# Design review: an antibody Fv against an insect lipocalin

The target is a lipocalin/cytosolic fatty-acid binding domain-containing protein from Pentapetalae.

Target sequence: MEVVKNLDIKRYMGKWYEIASFPSFFQPKKGENTSAFYTLNEDGTVHVLNVTFVNGKKDSIEGTAYKADPKSDEAKLKVKFYVPPFLPIIPVTGDYWVLYIDEDYQYVLVGGPTKKYLWAETYG

Starting binder, an antibody Fv with heavy and light chains: VH: QVQLQQPGAELVRPGASVKLSCKASGYTGTYVLTNWFKQRPDQGLEWIGRIIAELDVEHYNQKFKDKAILTVDRSSSTAYMQLSSLTSEDSAVYYCTRRKIFSRDPRRTEYWGQGTSVTVSS VL: DVVMTQTPLSLPVSLGDQASISCRSSQTLQNSNGVNTLHWYLQKPGQSPKLLIYKVSNRASGVPDRFSGSGSGTDFTLKISRVEAEDLGVYFCSQVFNNRVTFGGGTKLEIK

Folding the sequences together gives this model.
Amino acid sequence: MEVVKNLDIKRYMGKWYEIASFPSFFQPKKGENTSAFYTLNEDGTVHVLNVTFVNGKKDSIEGTAYKADPKSDEAKLKVKFYVPPFLPIIPVTGDYWVLYIDEDYQYVLVGGPTKKYLWAETYG
Amino acid sequence: QVQLQQPGAELVRPGASVKLSCKASGYTGTYVLTNWFKQRPDQGLEWIGRIIAELDVEHYNQKFKDKAILTVDRSSSTAYMQLSSLTSEDSAVYYCTRRKIFSRDPRRTEYWGQGTSVTVSS
Amino acid sequence: DVVMTQTPLSLPVSLGDQASISCRSSQTLQNSNGVNTLHWYLQKPGQSPKLLIYKVSNRASGVPDRFSGSGSGTDFTLKISRVEAEDLGVYFCSQVFNNRVTFGGGTKLEIK
Repeated sequence: MEVVKNLDIKRYMGKWYEIASFPSFFQPKKGENTSAFYTLNEDGTVHVLNVTFVNGKKDSIEGTAYKADPKSDEAKLKVKFYVPPFLPIIPVTGDYWVLYIDEDYQYVLVGGPTKKYLWAETYG
Repeated sequence: QVQLQQPGAELVRPGASVKLSCKASGYTGTYVLTNWFKQRPDQGLEWIGRIIAELDVEHYNQKFKDKAILTVDRSSSTAYMQLSSLTSEDSAVYYCTRRKIFSRDPRRTEYWGQGTSVTVSS
Repeated sequence: DVVMTQTPLSLPVSLGDQASISCRSSQTLQNSNGVNTLHWYLQKPGQSPKLLIYKVSNRASGVPDRFSGSGSGTDFTLKISRVEAEDLGVYFCSQVFNNRVTFGGGTKLEIK
């Protein structure tokens, strides 16, 4: 599966809004807003704060993203979260593959190895 | 190879609205960013807004948020900009542009229409 | 909003001269939380603008190597090593910040 190579991780940091997901049944429902905040940790991993508003009610989850292969130039990351949010003891790891990025770093298409679920984000 | 087709001129009355078209003559890809720009004679370029219809995304220059509405008819590969409440300040050449936002092509390709000259005349 | 300031407004040259055009942003590009991508366009007389340089220093397709771009922070420069007649026109810089595009006011490159 081809992904972005040599992603400029510093330019990628900041706030991103989820704007579309595919297939369309993953599309955010009316009244939902999902954003992600990425900040670079001192050890080179990425702090992830995902925030979702559903009809004004805020939910959030924190995690850590890291390169699946630190030696690779490919933008293939894993994101680890602990669940449930109120008692975070169970680790859950997902794939975070940057499949395409706009050359101005304003839009990104993200997914996993199978492309069965994809989502787009816009930089905010 | 790909050309953006815009009408050459539009003559409109003050207070009216006009809907400018921008039709691609060939395949421009999936997830296409369309920008619109205004240029008056001997003046610089002003950005009006951008749209990515496949993502349901629009961004406007605050100066134009109450002036312009951007839409795309994906079936005809035609982008539109409607300008409302026209005044003499709206007399200008209006350009559309398109590019893929998700491409692995190492060289950037950006298509420009030839522009539509809008004249607002009483 | 980011303001882009170009100097000079008019640049008279002789063919074969080196030309240099400056673009300054109102905000530093050292803030890594934003995507500031600086581009240069050329608008020849009677034509639409065409992308010349993207991301400070990368030449667009079909652009001769006599064009080069450089800069960092708030200050950016476009250079033409030997001006040819086809290079005459108005040059614009632009950038994208938070999905908003801003342009400089333009620099007219013209014959002395």

Every structure and effect described here is computed by a structure prediction model, and none has been confirmed by experiment. Residues are numbered sequentially along each chain, not by an antibody scheme.

## 1. Light chain, V to L at position 96

Due to V to L at light-chain position 96, the interaction is predicted to be badly undermined, and V96 stays. This CDR-L3 residue rests against target Q106 in the starting design. The mutant has no pose the model trusts, so its new contacts can't be read. Leucine is only slightly larger, which may mean there is little spare room here.

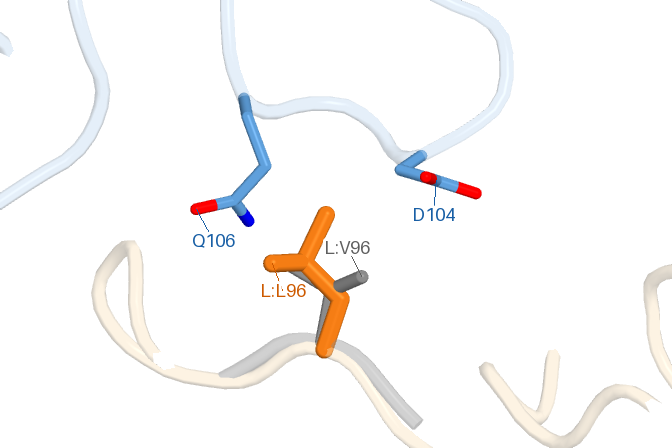
The light-chain V to L swap at position 96, old side chain gray and new one orange, laid onto the earlier pose beside target D104 and Q106 in blue. Dashes in these pictures mark polar contacts in a single prediction; only those that persist from model to model count as bonds in the text.

## 2. Light chain, N to R at position 98

The light-chain N98R variant: no gain, no loss in predicted binding, so the running best keeps N98. In CDR-L3, N98 only brushes target Q106, Y123 and G124. The arginine side chain lies against G124 and hydrogen-bonds to its backbone. That extra contact, at the edge of the site, apparently adds little.

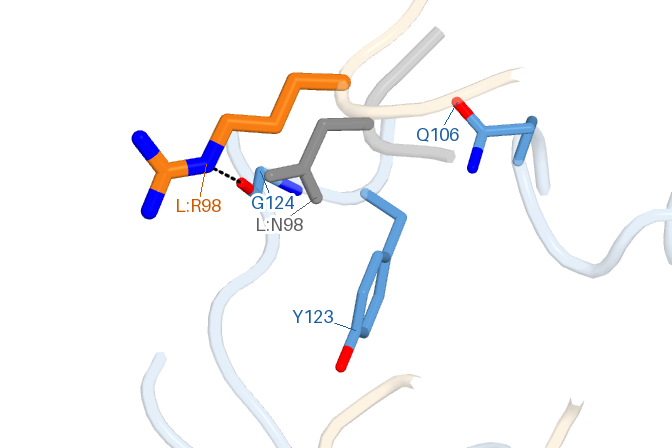
The light-chain N to R swap at position 98, near target Q106, Y123 and G124.

## 3. Heavy chain, R to Y at 104; light chain, N to Y at 33 and T to Y at 37

Together, heavy-chain R104Y and light-chain N33Y and T37Y leave the binder far weaker by prediction, and all three are dropped. Heavy-chain R104, in CDR-H3, forms a salt bridge with target E2, hydrogen-bonds to the backbones of E2 and L99, and contacts Y100. In CDR-L1, N33 lightly touches M13 and Y123, and T37 touches R11 and D104. The mutant's pose is not trustworthy. Tyrosine can't replace arginine's charge beside E2, a plausible part of the loss, but the three swaps are not separated.

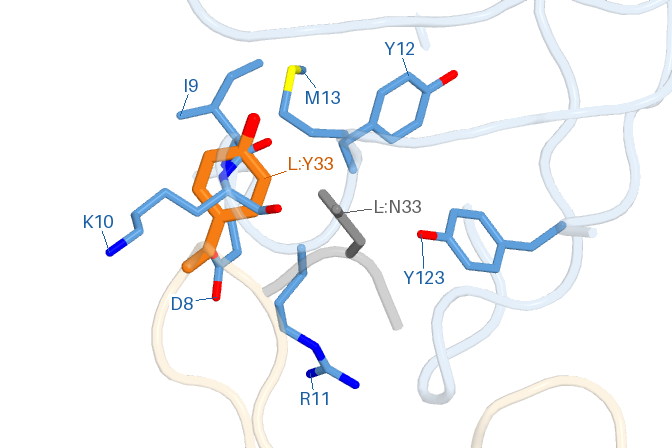
The light-chain N to Y swap at position 33, laid onto the earlier pose near target residues D8 to M13 and Y123.

## 4. Heavy chain, Y to F at 31; light chain, Q to L at 30 and V to S at 35

Due to heavy-chain Y31F with light-chain Q30L and V35S, the interaction is predicted to be reinforced, and this mutant becomes the running best. In CDR-H1, Y31 only grazes target F22, while F31 sits against F22 and L109, a setting that suits a greasy ring. In CDR-L1, position 30 has no steady target contact before or after, and position 35 trades contact with R11 for a light touch on D104. Nearby light-chain N33 gains a hydrogen bond to the backbone of Y105 and contact with Y123. Against that, heavy-chain R99 loses its salt bridges to D102 and D104, and V57 leaves I19. Which swap helps is unresolved.

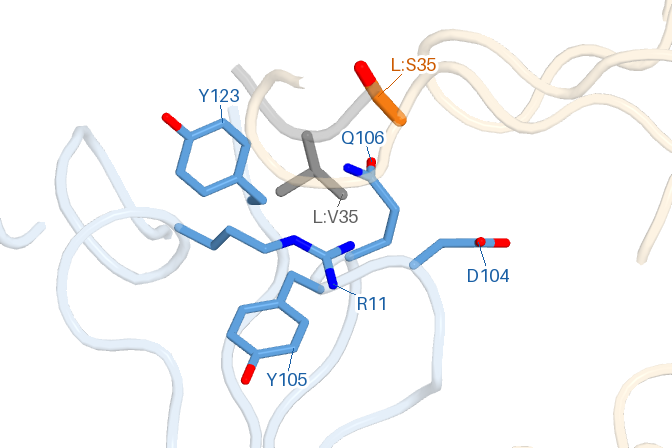
The light-chain V to S swap at position 35, near target R11, D104, Y105, Q106 and Y123.

## 5. Heavy chain, F to Y at 31 and R to E at 104; light chain, S to F at 32

The variant combining heavy-chain F31Y and R104E with light-chain S32F binds the target far worse by prediction, so it is dropped. Y31 keeps F22 but loses L109. E104 still touches Y100 but puts a negative charge near target E2, where R104 had a salt bridge. In CDR-L1, F32 gains contact with G14. Heavy-chain R99 recovers its salt bridges to D102 and D104, and V57 returns to I19, yet the prediction still falls. Repulsion at E2 is a likely contributor, though no swap is tested alone.

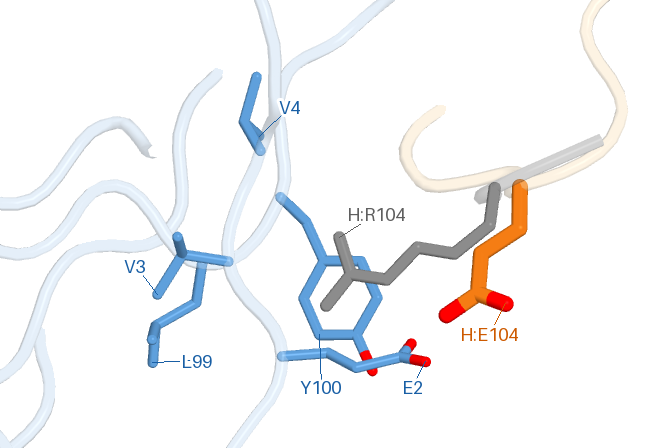
The heavy-chain R to E swap at position 104, near target E2, V3, V4, L99 and Y100.

## 6. Light chain, N to R at position 99

N to R at light-chain position 99 leaves the binder a stronger one by prediction, and the swap is carried forward. In the running best, N99 in CDR-L3 has one hydrogen bond, to target Y107. The R99 side chain hydrogen-bonds to Q106 and to the backbone of Y123, and lies along Q106 and Y107. Its longer, polar side chain probably accounts for the wider reach. CDR-L1 shifts too: N31 meets R11, S32 meets K10, and the backbone of N33 bonds to D8, while N33 gives up Y105 and Y123.

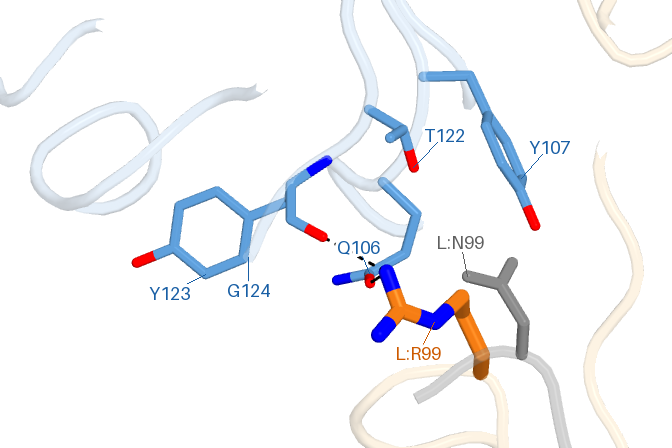
The light-chain N to R swap at position 99, near target Q106, Y107, T122, Y123 and G124.

## 7. Heavy chain, L to V at 55 and F to I at 102; light chain, N to E at 31

Due to heavy-chain L55V and F102I with light-chain N31E, the interaction is predicted to be severely undermined, and the running best is unchanged. L55, in CDR-H2, covers target I19 and Y107. F102, in CDR-H3, fills a patch made by Y100, I101, Y107, V108 and L109. Light-chain N31 lies against R11. No dependable pose shows what replaces these contacts. Both heavy-chain swaps remove greasy bulk, and F102I also removes an aromatic ring, which may be costly, but the effects can't be divided.

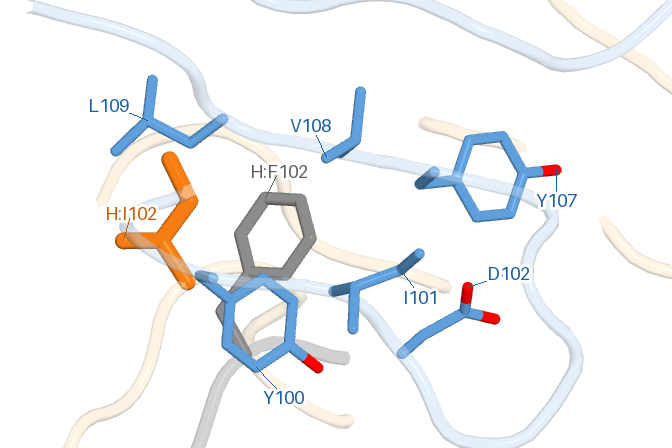
The heavy-chain F to I swap at position 102, near target Y100, I101, D102, Y107, V108 and L109.

## 8. Heavy chain, F to L at 102 and R to I at 104; light chain, R to V at 99

The variant with heavy-chain F102L and R104I and light-chain R99V binds the target far worse by prediction, and is dropped. It strips the ring from the Y100–L109 patch, the positive charge from beside E2, and the light-chain arginine from Q106, Y107 and Y123. The model finds no reliable pose. Losing the charge partner for E2 is a reasonable suspect, but any of the three could be responsible.

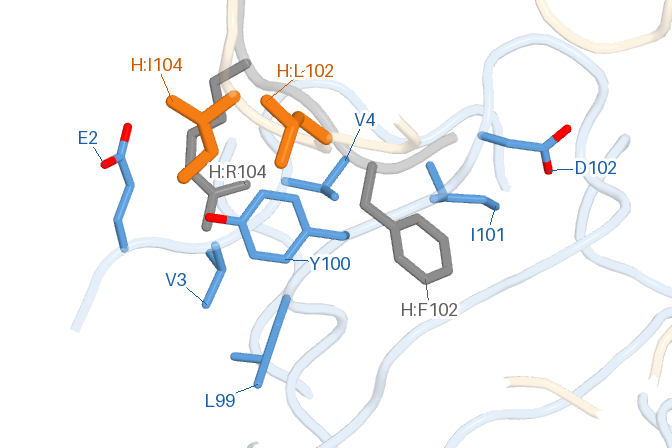
The heavy-chain F to L swap at position 102 and R to I swap at 104, laid onto the earlier pose near target E2, V3, V4 and L99 to D102.

## 9. Heavy chain, L to K at position 55

L to K at heavy-chain position 55 leaves the binder a much weaker one by prediction, and L55 remains. This CDR-H2 leucine sits on target I19 and Y107. The mutant gives no credible pose, but here the swap stands alone. A charged lysine is probably a poor match for a spot where leucine meets greasy I19.

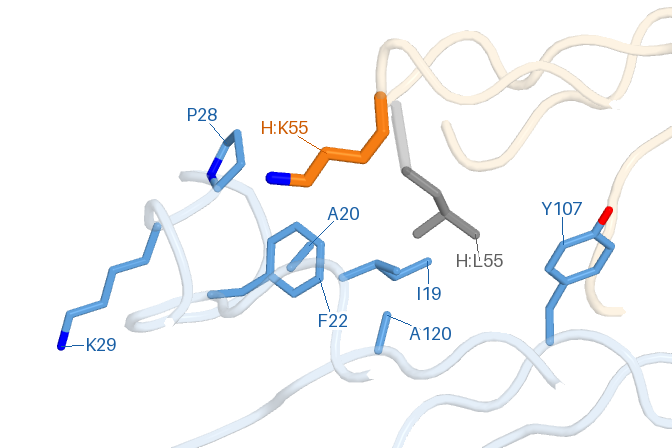
The heavy-chain L to K swap at position 55, laid onto the earlier pose near target I19, A20, F22, P28, K29, Y107 and A120.

## 10. Light chain, N to S at position 36

Due to N to S at light-chain position 36, the interaction is predicted to be reinforced, and S36 joins the running best. The residue is in CDR-L1 but has no steady target contact as either N or S. The contacts therefore don't explain the gain. An indirect effect within the antibody is possible, but nothing here shows it.

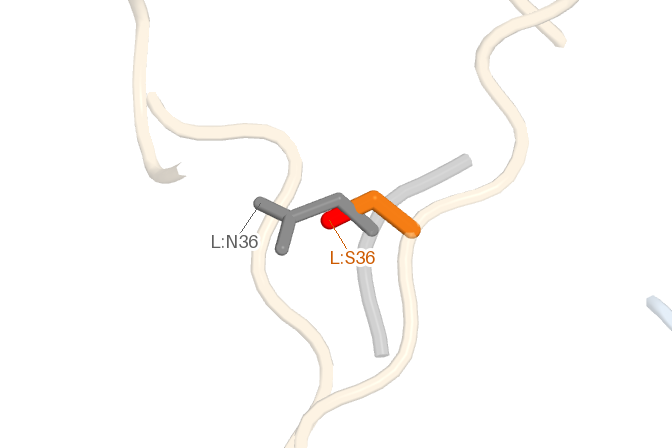
The light-chain N to S swap at position 36, with no target residue close enough to be drawn.

## 11. Heavy chain, I to E at 101, S to Y at 103 and R to N at 108

The heavy-chain I101E, S103Y and R108N variant binds the target far worse by prediction, so none is kept. All three are in CDR-H3. I101 rests on target Y107, S103 lightly touches Y100, and R108 forms a salt bridge with E103. The mutant's pose is too uncertain to read. E101 adds negative charge near an acidic stretch, D102 to D104, while N108 removes a positive one. Both changes plausibly hurt, but they come bundled with S103Y.

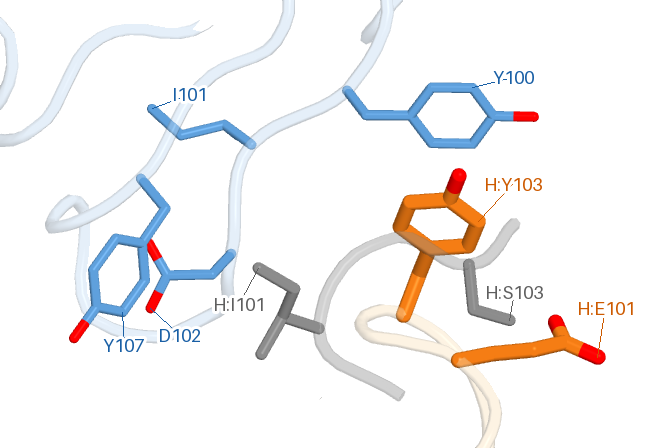
The heavy-chain S to Y swap at position 103 and I to E swap at 101, laid onto the earlier pose near target Y100, I101, D102 and Y107.

## 12. Heavy chain, F to W at 31 and R to Y at 108; light chain, V to H at 96

Heavy-chain F31W and R108Y with light-chain V96H leave the binder a weaker one by prediction, and the running best stands. W31 loses F31's slight touch on L109. Y108 still contacts E103, but without a salt bridge. H96 keeps V96's contact with D104 and adds hydrogen bonds, one to D104 and one from its backbone to R11. Elsewhere, heavy-chain R50 gains a salt bridge to D104, while heavy-chain R99 loses its own to E103. Fewer charge pairs at E103 may outweigh the gains, though the swaps are not isolated.

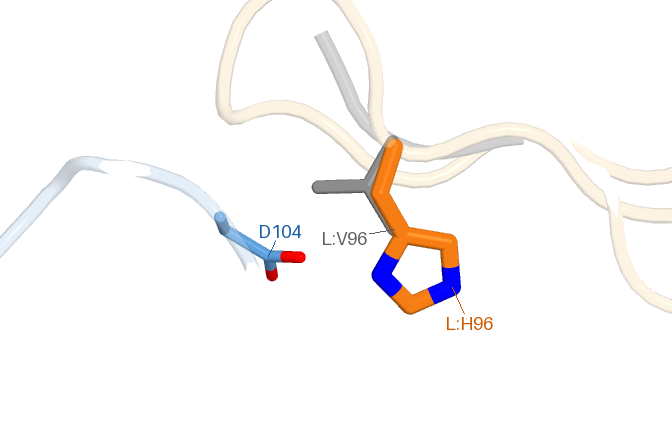
The light-chain V to H swap at position 96, with the old binder laid onto the new pose, near target D104.

## 13. Heavy chain, L to W at position 55

Due to L to W at heavy-chain position 55, the interaction is predicted to be undermined, and L55 is retained. W55 touches more of the target than leucine does: I19, A20, F25, L109 and A120, plus a hydrogen bond to the backbone of F25. It gives up Y107, however, and heavy-chain R104 loses V3. The larger side chain may disturb neighboring contacts, but the contact list alone doesn't account for the loss.

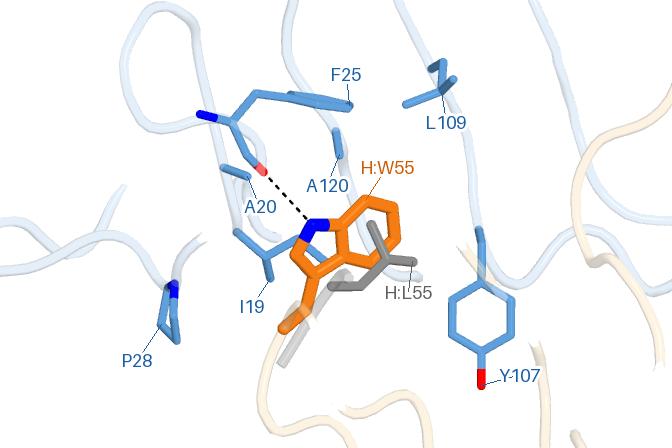
The heavy-chain L to W swap at position 55, near target I19, A20, F25, P28, Y107, L109 and A120.

## 14. Heavy chain, S to L at position 103

The heavy-chain S103L variant binds the target far worse by prediction, and S103 is kept. This small CDR-H3 residue sits between F102 and R104 and only skims target Y100. With no pose to rely on, the cause stays open. A bulkier side chain may not fit between those two neighbors and the target.

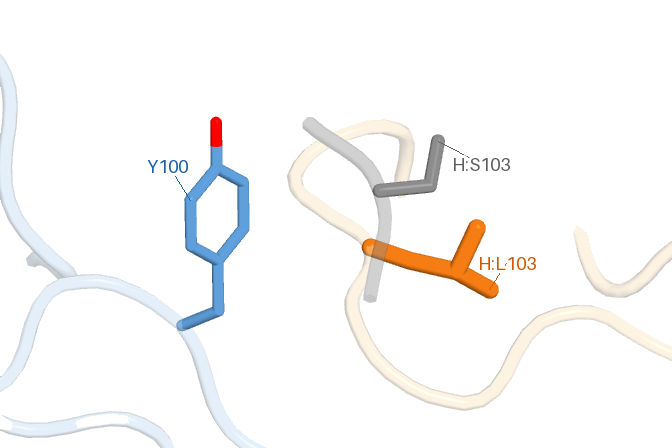
The heavy-chain S to L swap at position 103, near target Y100.

## 15. Light chain, R to P at position 99

R to P at light-chain position 99 leaves the binder a weaker one by prediction, and R99 stays. Proline retains only a faint touch on Q106, losing the hydrogen bonds to Q106 and the Y123 backbone and the contact with Y107. Heavy-chain R99 gains a salt bridge to D102, and I101 and R108 gain contacts with D102 and E103, evidently without making up the difference. Proline's short, nonpolar side chain can't replace arginine's polar reach.

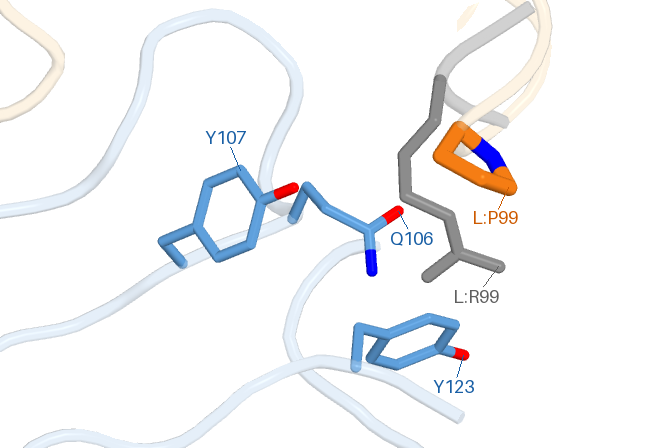
The light-chain R to P swap at position 99, near target Q106, Y107 and Y123.

## 16. Heavy chain, L to W at 55, I to R at 101 and F to W at 102

Due to heavy-chain L55W, I101R and F102W, the interaction is predicted to be drastically undermined, and the mutant is dropped. The swaps alter L55 on I19 and Y107, I101 on Y107, and F102 in its patch from Y100 to L109. No pose is reliable enough to show the new contacts. L55W alone already costs predicted binding. Extra bulk and a new charge in CDR-H3 may add to that, but their shares are unknown.

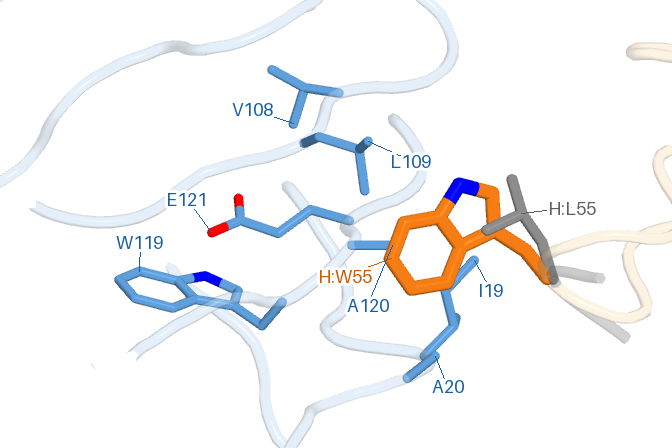
The heavy-chain L to W swap at position 55, laid onto the earlier pose near target I19, A20, V108, L109, W119, A120 and E121.

## The best design and what this target wants

The overall best is the mutant from trial 10, carrying heavy-chain Y31F and light-chain Q30L, V35S, N36S and N99R. It is predicted to bind far better than the start, with moderate confidence in its interface.

Final binder: VH: QVQLQQPGAELVRPGASVKLSCKASGYTGTFVLTNWFKQRPDQGLEWIGRIIAELDVEHYNQKFKDKAILTVDRSSSTAYMQLSSLTSEDSAVYYCTRRKIFSRDPRRTEYWGQGTSVTVSS VL: DVVMTQTPLSLPVSLGDQASISCRSSQTLLNSNGSSTLHWYLQKPGQSPKLLIYKVSNRASGVPDRFSGSGSGTDFTLKISRVEAEDLGVYFCSQVFNRRVTFGGGTKLEIK

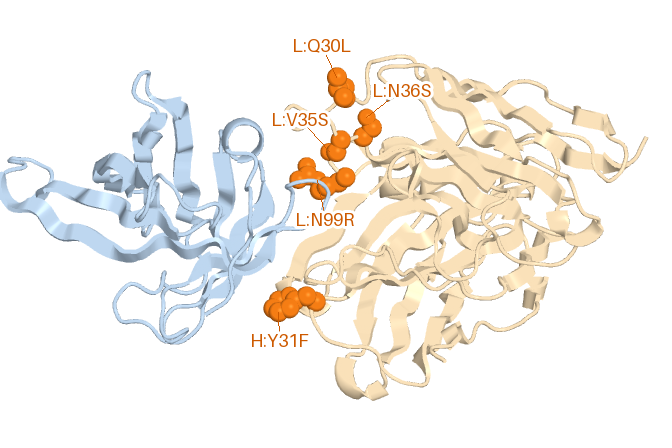
The whole final complex, target pale blue and binder pale orange, with side chains that differ from the start as orange spheres.

The predictions favor a greasy heavy-chain core. At position 55, leucine suits I19 and Y107; lysine and tryptophan each lose when tested alone. At 102, phenylalanine fills the patch from Y100 to L109. I, L and W all appear in failing mutants, but always alongside other swaps. I101, on Y107, is similarly best left alone, with the same doubt. Keep position 103 small, since leucine alone is predicted to be very costly.

Around that core, the target's acidic residues favor positive charge. Heavy-chain R104 pairs with E2, while heavy-chain R99 and R108 and light-chain K55 pair with E103. Avoid placing acids here; replacements at 104 and 108 fare badly, though only in combinations.

On the light chain, position 99 wants a long, polar arginine that reaches Q106, Y107 and Y123; asparagine and proline are both predicted to be weaker. Keep V96, because even leucine is predicted to hurt. Position 98 tolerates arginine without benefit. S36 is worth keeping, although its predicted gain has no explanation in the contacts.